Q: The target is a DUF4258 domain-containing protein from Bacillales: MEMKIIKKRLMQGKMMMSDHVGERMAKRGYTRKDLISCILQGELTETQYYNRRFGFVIEGFDADDSPMVVIVGFGKIKGTMKIITAMPPIADKFKRVI

The starting design is an 88-residue minibinder: MAEGLASASVPEYGVDFGILKVNGKYVVVPAFVDEGALKLYEGLSDDEVEKKLSKFVPALEFDTLEEAEKFMKLMKDMAEKLYKEENQ

In silico complex, binder last:
Amino acid sequence: MEMKIIKKRLMQGKMMMSDHVGERMAKRGYTRKDLISCILQGELTETQYYNRRFGFVIEGFDADDSPMVVIVGFGKIKGTMKIITAMPPIADKFKRVI
Amino acid sequence: MAEGLASASVPEYGVDFGILKVNGKYVVVPAFVDEGALKLYEGLSDDEVEKKLSKFVPALEFDTLEEAEKFMKLMKDMAEKLYKEENQ
């Protein structure tokens, strides 16, 4: 999986979020703008494989330029992707050098 | 009623973006070039549009048209960059 493909899926409207995941993200204080910003400006830093599912770890910045992580996976429909989760960066691994 | 206000496209990359006014907010929506994003929402009430948009991650709401247009331009510029990288 390449980062440019993930960005293209987002821009084509082929990135989905279930109501359940959307509610979780909102409770964690992540807006759609934060998720979109992170993906559009982010880098694919890790590919995870857990419980027979791929997770693509995207390290980027929220809408306020604070660091964050979004994990995306393959959607149920071929050619789509989905938001799995979003989280703050891991402290020392994720420090932004300015 | 949802109202189509603006659009931007990168047809070579297969993306099209529109701005709708929905319930006092400005929403950037994606579409495929030949379908036209704004046509998919013609004639729908604001509540019907919001139901359709609830599952699309890129359907992002803004308080002002200027903010929505700035975001739409960011997405257009990114798509152009990715197209150029693919075709050098």

How does it sit on the target?

A: It has no reliably predicted position. All structures and outcomes here are computed, so they are plausible but unconfirmed by measurement.

Q: How does Phe56Glu + Val57Phe, in a binder loop, alter recognition of the target?

A: Predicted recognition is about the same. Neither version settles into a dependable pose, so there are no contacts to compare, and the starting design stays.

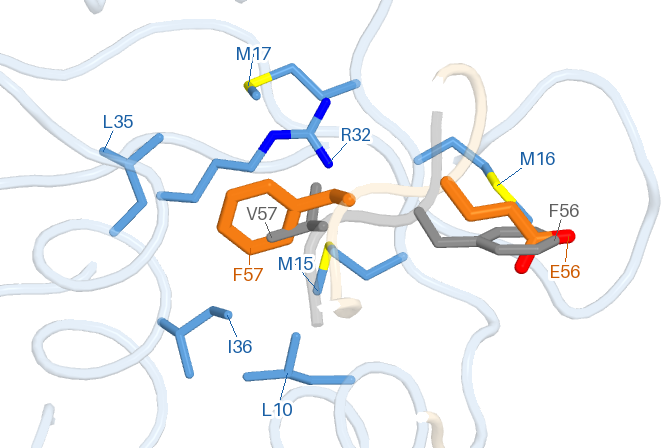
Phe56Glu + Val57Phe, with old side chains gray, new ones orange, and target residues including Met15, Met16 and Met17 blue. These views use one predicted model apiece and draw its polar contacts as dashes; the discussion ignores those that don't recur across predictions.

Q: Could Met75Trp + Ala79Leu weaken the interaction?

A: Yes, it likely does. Both replacements add bulk to the binder's third helix, but without a reliable pose the cause is unclear.

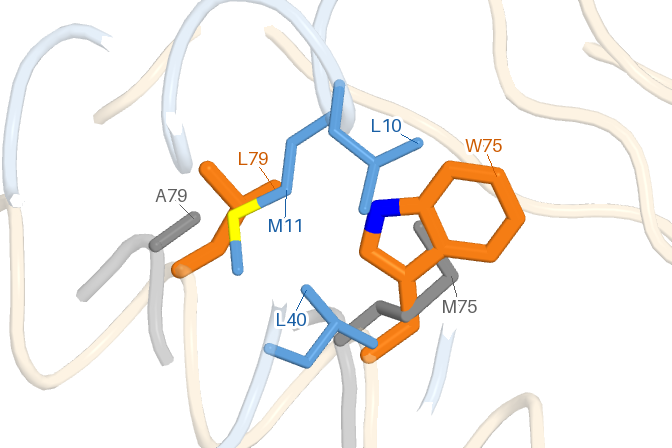
Met75Trp + Ala79Leu with target Leu10, Met11 and Leu40.

Q: Is the interaction likely to be reinforced by Met75Gln?

A: No, it is likely undermined. The pose remains uncertain, though glutamine is similar in length to methionine and more polar, suggesting that this position prefers a nonpolar side chain.

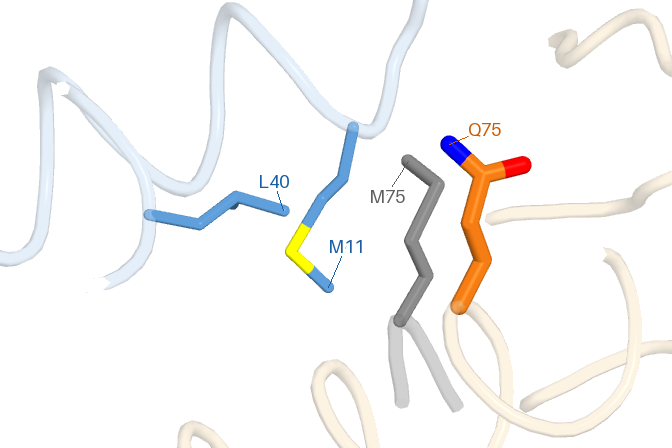
Met75Gln with target Met11 and Leu40.

Q: What does Phe32Asp + Phe62Tyr do to recognition?

A: Recognition is predicted to improve, making this the best design so far. A defined pose appears, in which Asp32, on the binder's third strand, forms a salt bridge with target Lys14 and a backbone-to-backbone hydrogen bond with target Gln12. Tyr62, on its fourth strand, grazes target Lys33. The charge pair is a plausible cause, though neither replacement is tested alone.

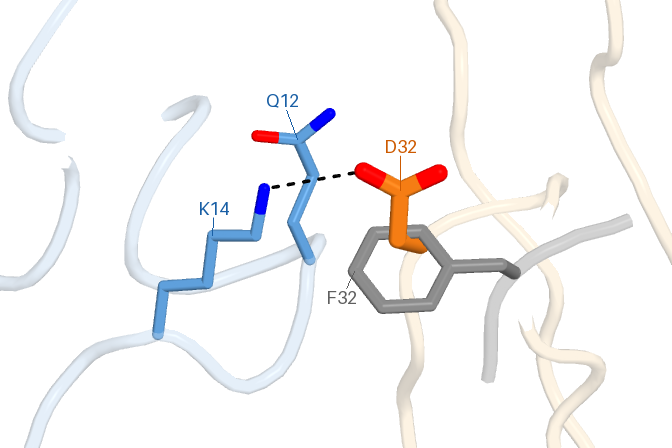
Phe32Asp with target Gln12 and Lys14.

Q: Could Phe17Leu + Ser54Lys loosen the interaction?

A: Yes, that is the prediction. On the binder's second strand, Phe17 rests against target Met11, which the smaller leucine hardly reaches, and binder Tyr13 also loses that methionine. Binder position 54 bonds to target Arg32 through its backbone either way, so poorer cover of the methionine may be the cost.

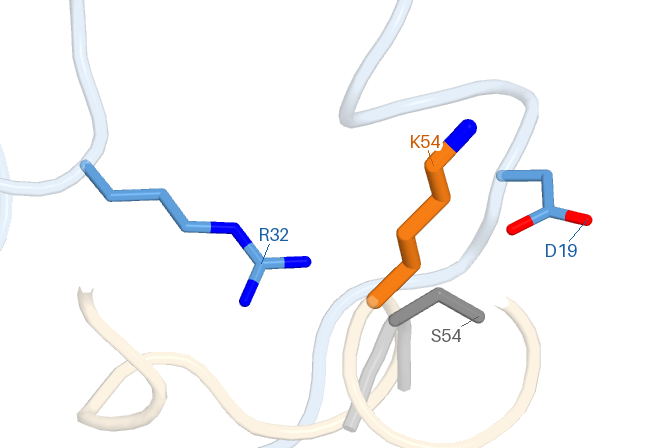
Ser54Lys with target Asp19 and Arg32.

Q: Is Pro30Ser likely to reinforce the interaction?

A: No, it likely leaves it as is, and it is not kept. Proline on the binder's third strand lies against target Met11 and Gly13, whereas serine hydrogen-bonds to their backbones. Losses elsewhere, including binder Val57's contact with target Met17, may offset those bonds.

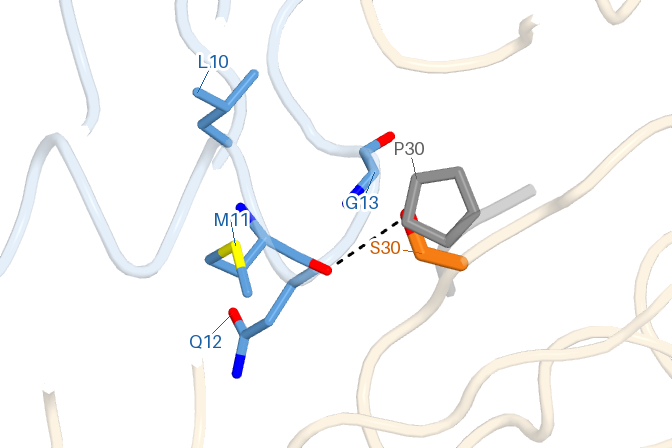
Pro30Ser with target Met11, Gln12 and Gly13.

Q: How does Ala59Glu + Glu86Trp change recognition?

A: Predicted recognition worsens. Both original residues only skim the target. Glu59, in a binder loop, now forms a salt bridge with target Arg32, and Trp86, on the binder's third helix, lies against target Lys4 and Lys8. These added contacts don't explain the decline, though removing a negative charge beside two lysines may matter.

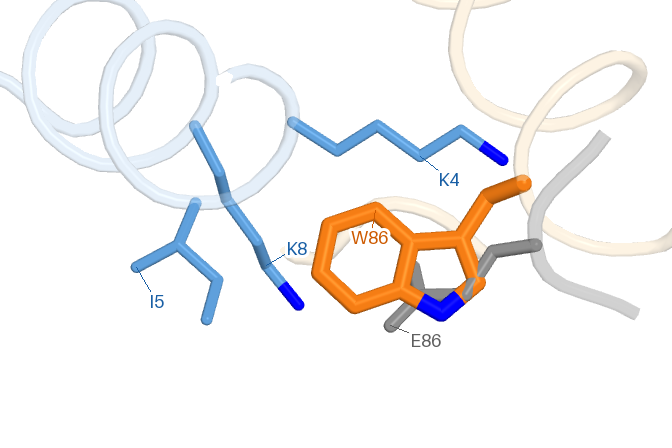
Glu86Trp with target Lys4, Ile5 and Lys8.

Q: Might Val15Leu + Ala59Leu weaken binding?

A: Yes, weaker binding is expected. Leu15, on the binder's second strand, meets target Met11 and Gln12 as valine does, while binder Leu59 merely brushes target Arg32 and Ile36. Binder Gly14 and Asp32 lose their backbone hydrogen bonds to target Gln12, so extra bulk may disturb a close fit.

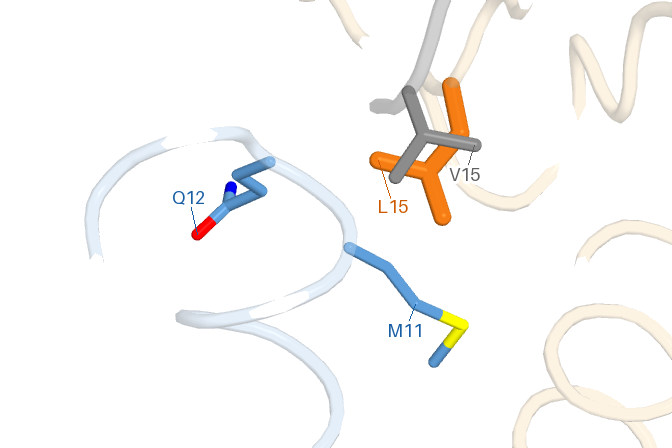
Val15Leu with target Met11 and Gln12.

Q: Should Leu74Asp + Ala79Ile reinforce the interaction?

A: No, it is likely undermined severely, and the pose becomes uncertain. In the binder's third helix, Ala79 sits against target Met11, where isoleucine may not fit. Binder Leu74 has no steady target contact, but a charge there could destabilise the fold. Either could be responsible.

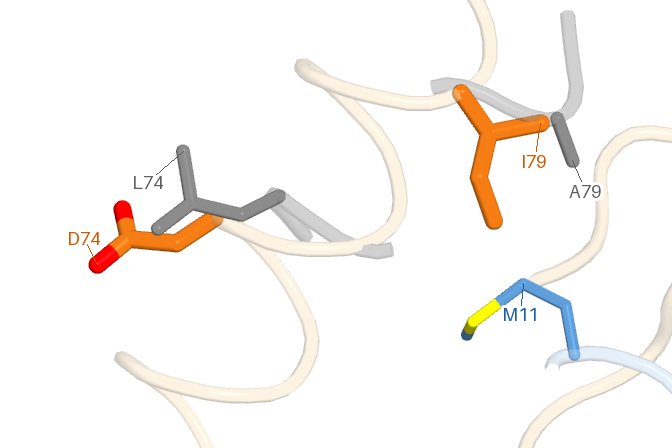
Leu74Asp + Ala79Ile with target Met11.

Q: How does Phe17Met + Glu86Gln affect recognition?

A: It is predicted to worsen greatly, with no dependable pose left. The binder gives up an aromatic ring against target Met11 and a negative charge near target Lys4, and their effects can't be separated.

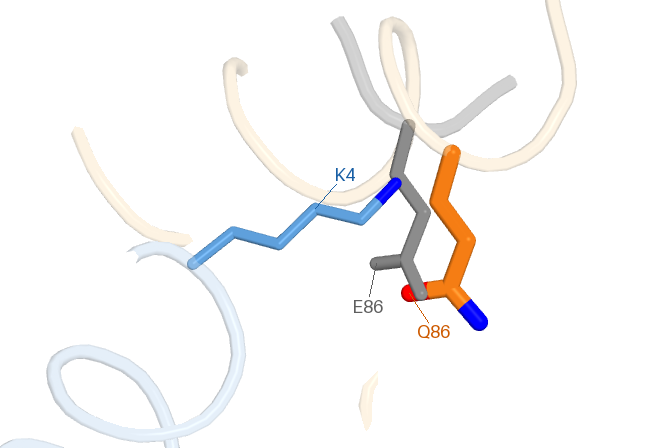
Glu86Gln with target Lys4.

Q: Could Pro30Ser + Phe71Trp weaken the interaction?

A: Unlikely; it is predicted to strengthen it greatly, and this mutant becomes the best design so far. On the binder's third helix, Phe71 scarcely reaches target Ile36, while the larger tryptophan presses against both Ile36 and Lys33 of the target. Binder Ser30 again bonds to the target backbone, and binder Glu86 gains a salt bridge with target Lys8. Since Pro30Ser alone changes little, the gain probably comes from tryptophan filling a gap, perhaps in cooperation with the serine.

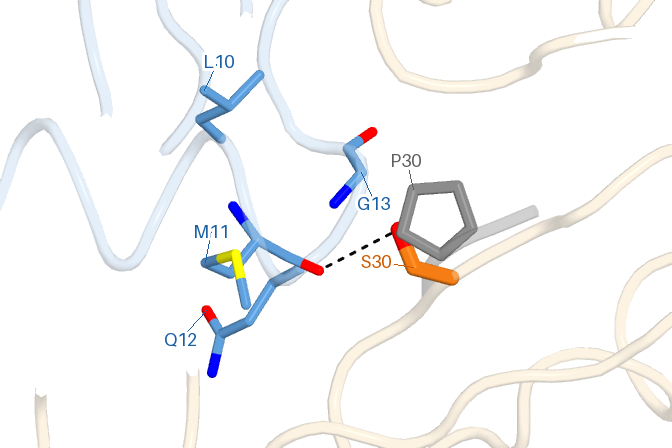
Pro30Ser with target Leu10, Met11, Gln12 and Gly13.

Q: Is Tyr13Trp + Glu86Gln likely to strengthen the interaction?

A: No, it likely weakens it. Tyr13, in a binder loop, hydrogen-bonds through its hydroxyl to the backbone of target Lys8 and lies against target Met11. Tryptophan gives up both contacts and leans on target Lys4 and Lys8. Neutral binder Gln86 also loses the salt bridge, so both replacements may contribute.

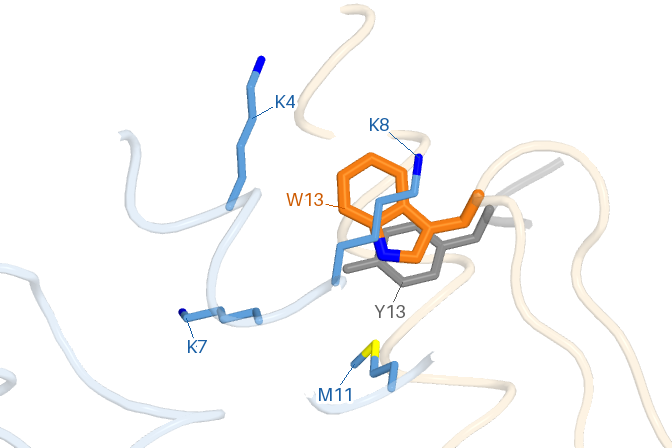
Tyr13Trp with target Lys4, Lys8 and Met11.

Q: What happens to recognition with Asp32Leu + Phe56Tyr?

A: It worsens sharply in the prediction. Binder Tyr56 keeps phenylalanine's contacts with target Met16 and Arg32. Binder Leu32 touches target Gln12 and Lys14 but cannot pair with the lysine's charge. Losing aspartate is the likelier cause, even though binder Glu35 picks up a salt bridge to that lysine.

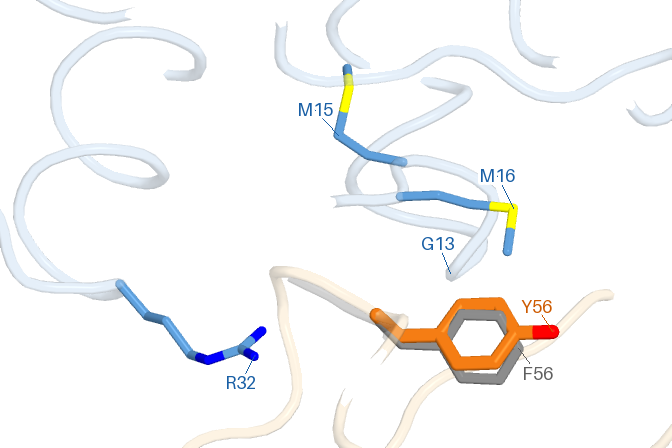
Phe56Tyr with target Met15, Met16 and Arg32.

Q: Could Tyr13Arg + Glu86Leu weaken binding?

A: Yes, it is expected to weaken it greatly, and no reliable pose remains. The binder loses its tyrosine against target Lys8 and Met11, along with its salt bridge to that lysine. Adding a positive charge while removing a negative one probably suits this lysine-rich target helix poorly.

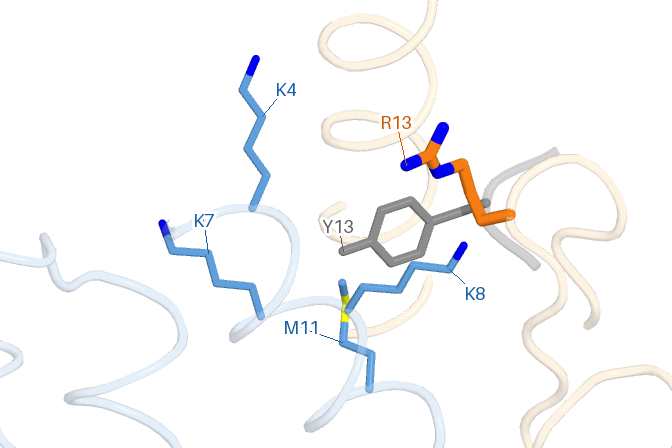
Tyr13Arg with target Lys4, Lys7, Lys8 and Met11.

Q: Is the interaction likely to be reinforced by Met75Tyr?

A: No, it is likely undermined badly. Tyrosine keeps methionine's contacts with target Met11 and Leu40 and adds target Ile36, but binder Glu86 loses its salt bridge and other contacts shift. A rigid ring may fit less well than a flexible nonpolar chain, consistent with the earlier tryptophan and glutamine mutants here.

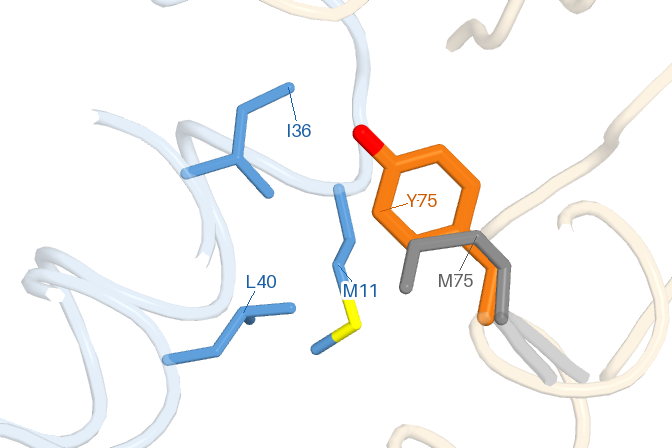
Met75Tyr with target Met11, Ile36 and Leu40.

Q: How does Ser30Ile + Trp71Tyr alter recognition?

A: Predicted recognition worsens. Binder Ile30 has no hydroxyl to bond with the backbones of target Met11 and Gly13. The smaller binder Tyr71 loses target Lys33 and only grazes target Ile36, much like phenylalanine. Both losses may count.

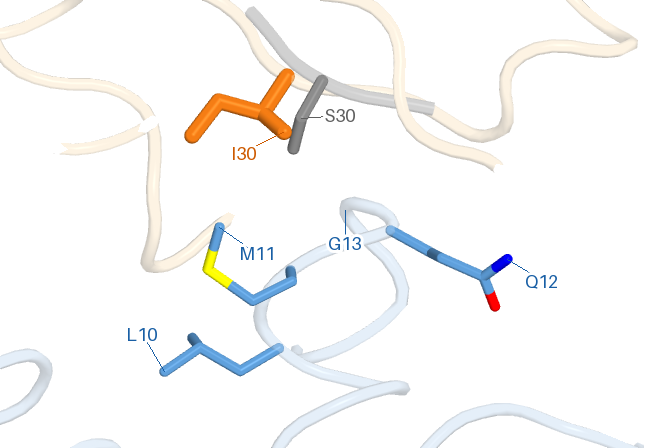
Ser30Ile with target Met11, Gln12 and Gly13.

Q: Could Leu53Ala weaken the interaction?

A: Unlikely; it is expected to strengthen it, giving a new best design so far. Either side chain, on the binder's second helix, only skims target Arg32, so the effect seems indirect. Binder Val57 gains contact with target Leu10 and Ile36, and binder Tyr62 hydrogen-bonds to target Lys33, although some contacts go, including binder Met75's with target Leu40. The smaller residue may let the neighbouring loop settle differently.

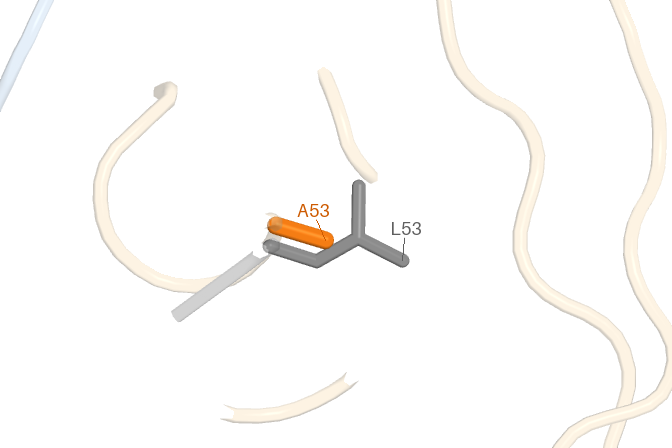
Leu53Ala, with no target residue close enough to be drawn.

Q: Which design is best overall?

A: The one carrying Pro30Ser + Phe32Asp + Leu53Ala + Phe62Tyr + Phe71Trp. It is predicted to be far better than the start, with a confidently modelled interface.

Its sequence is: MAEGLASASVPEYGVDFGILKVNGKYVVVSADVDEGALKLYEGLSDDEVEKKASKFVPALEYDTLEEAEKWMKLMKDMAEKLYKEENQ

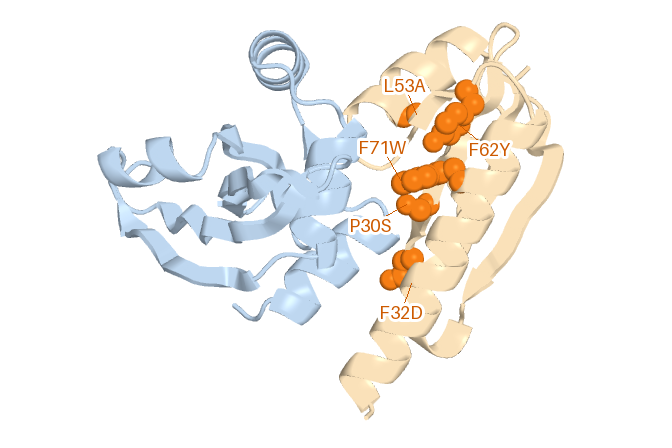
The final complex, with the target pale blue, the binder pale orange and side chains that differ from the start as orange spheres.

Q: What does this target want from a binder?

A: The predictions favor a nonpolar centre with well-placed polar partners. Binder Val57 nestles among target Leu10, Met15, Met17, Ile36 and Ile83, while the backbones of binder Lys55 and Val57 pair with the target strand. Binder Tyr13, Met75, Met78 and Leu82 surround target Met11, and binder Leu60 and a large aromatic, Trp71, cover target Lys33 and Ile36.

Around these, they favor acidic side chains at binder positions 32 and 86, facing target Lys14 and Lys8, and a small residue at binder position 53. Serine at binder position 30 bonds to the target backbone but brings no gain alone.

They disfavor an aromatic or polar replacement for binder Met75. On the less certain evidence of paired replacements, they also disfavor extra bulk at binder positions 15, 59 and 79, replacing binder Tyr13, Phe17 or Leu74, and positive charge facing the target's lysines.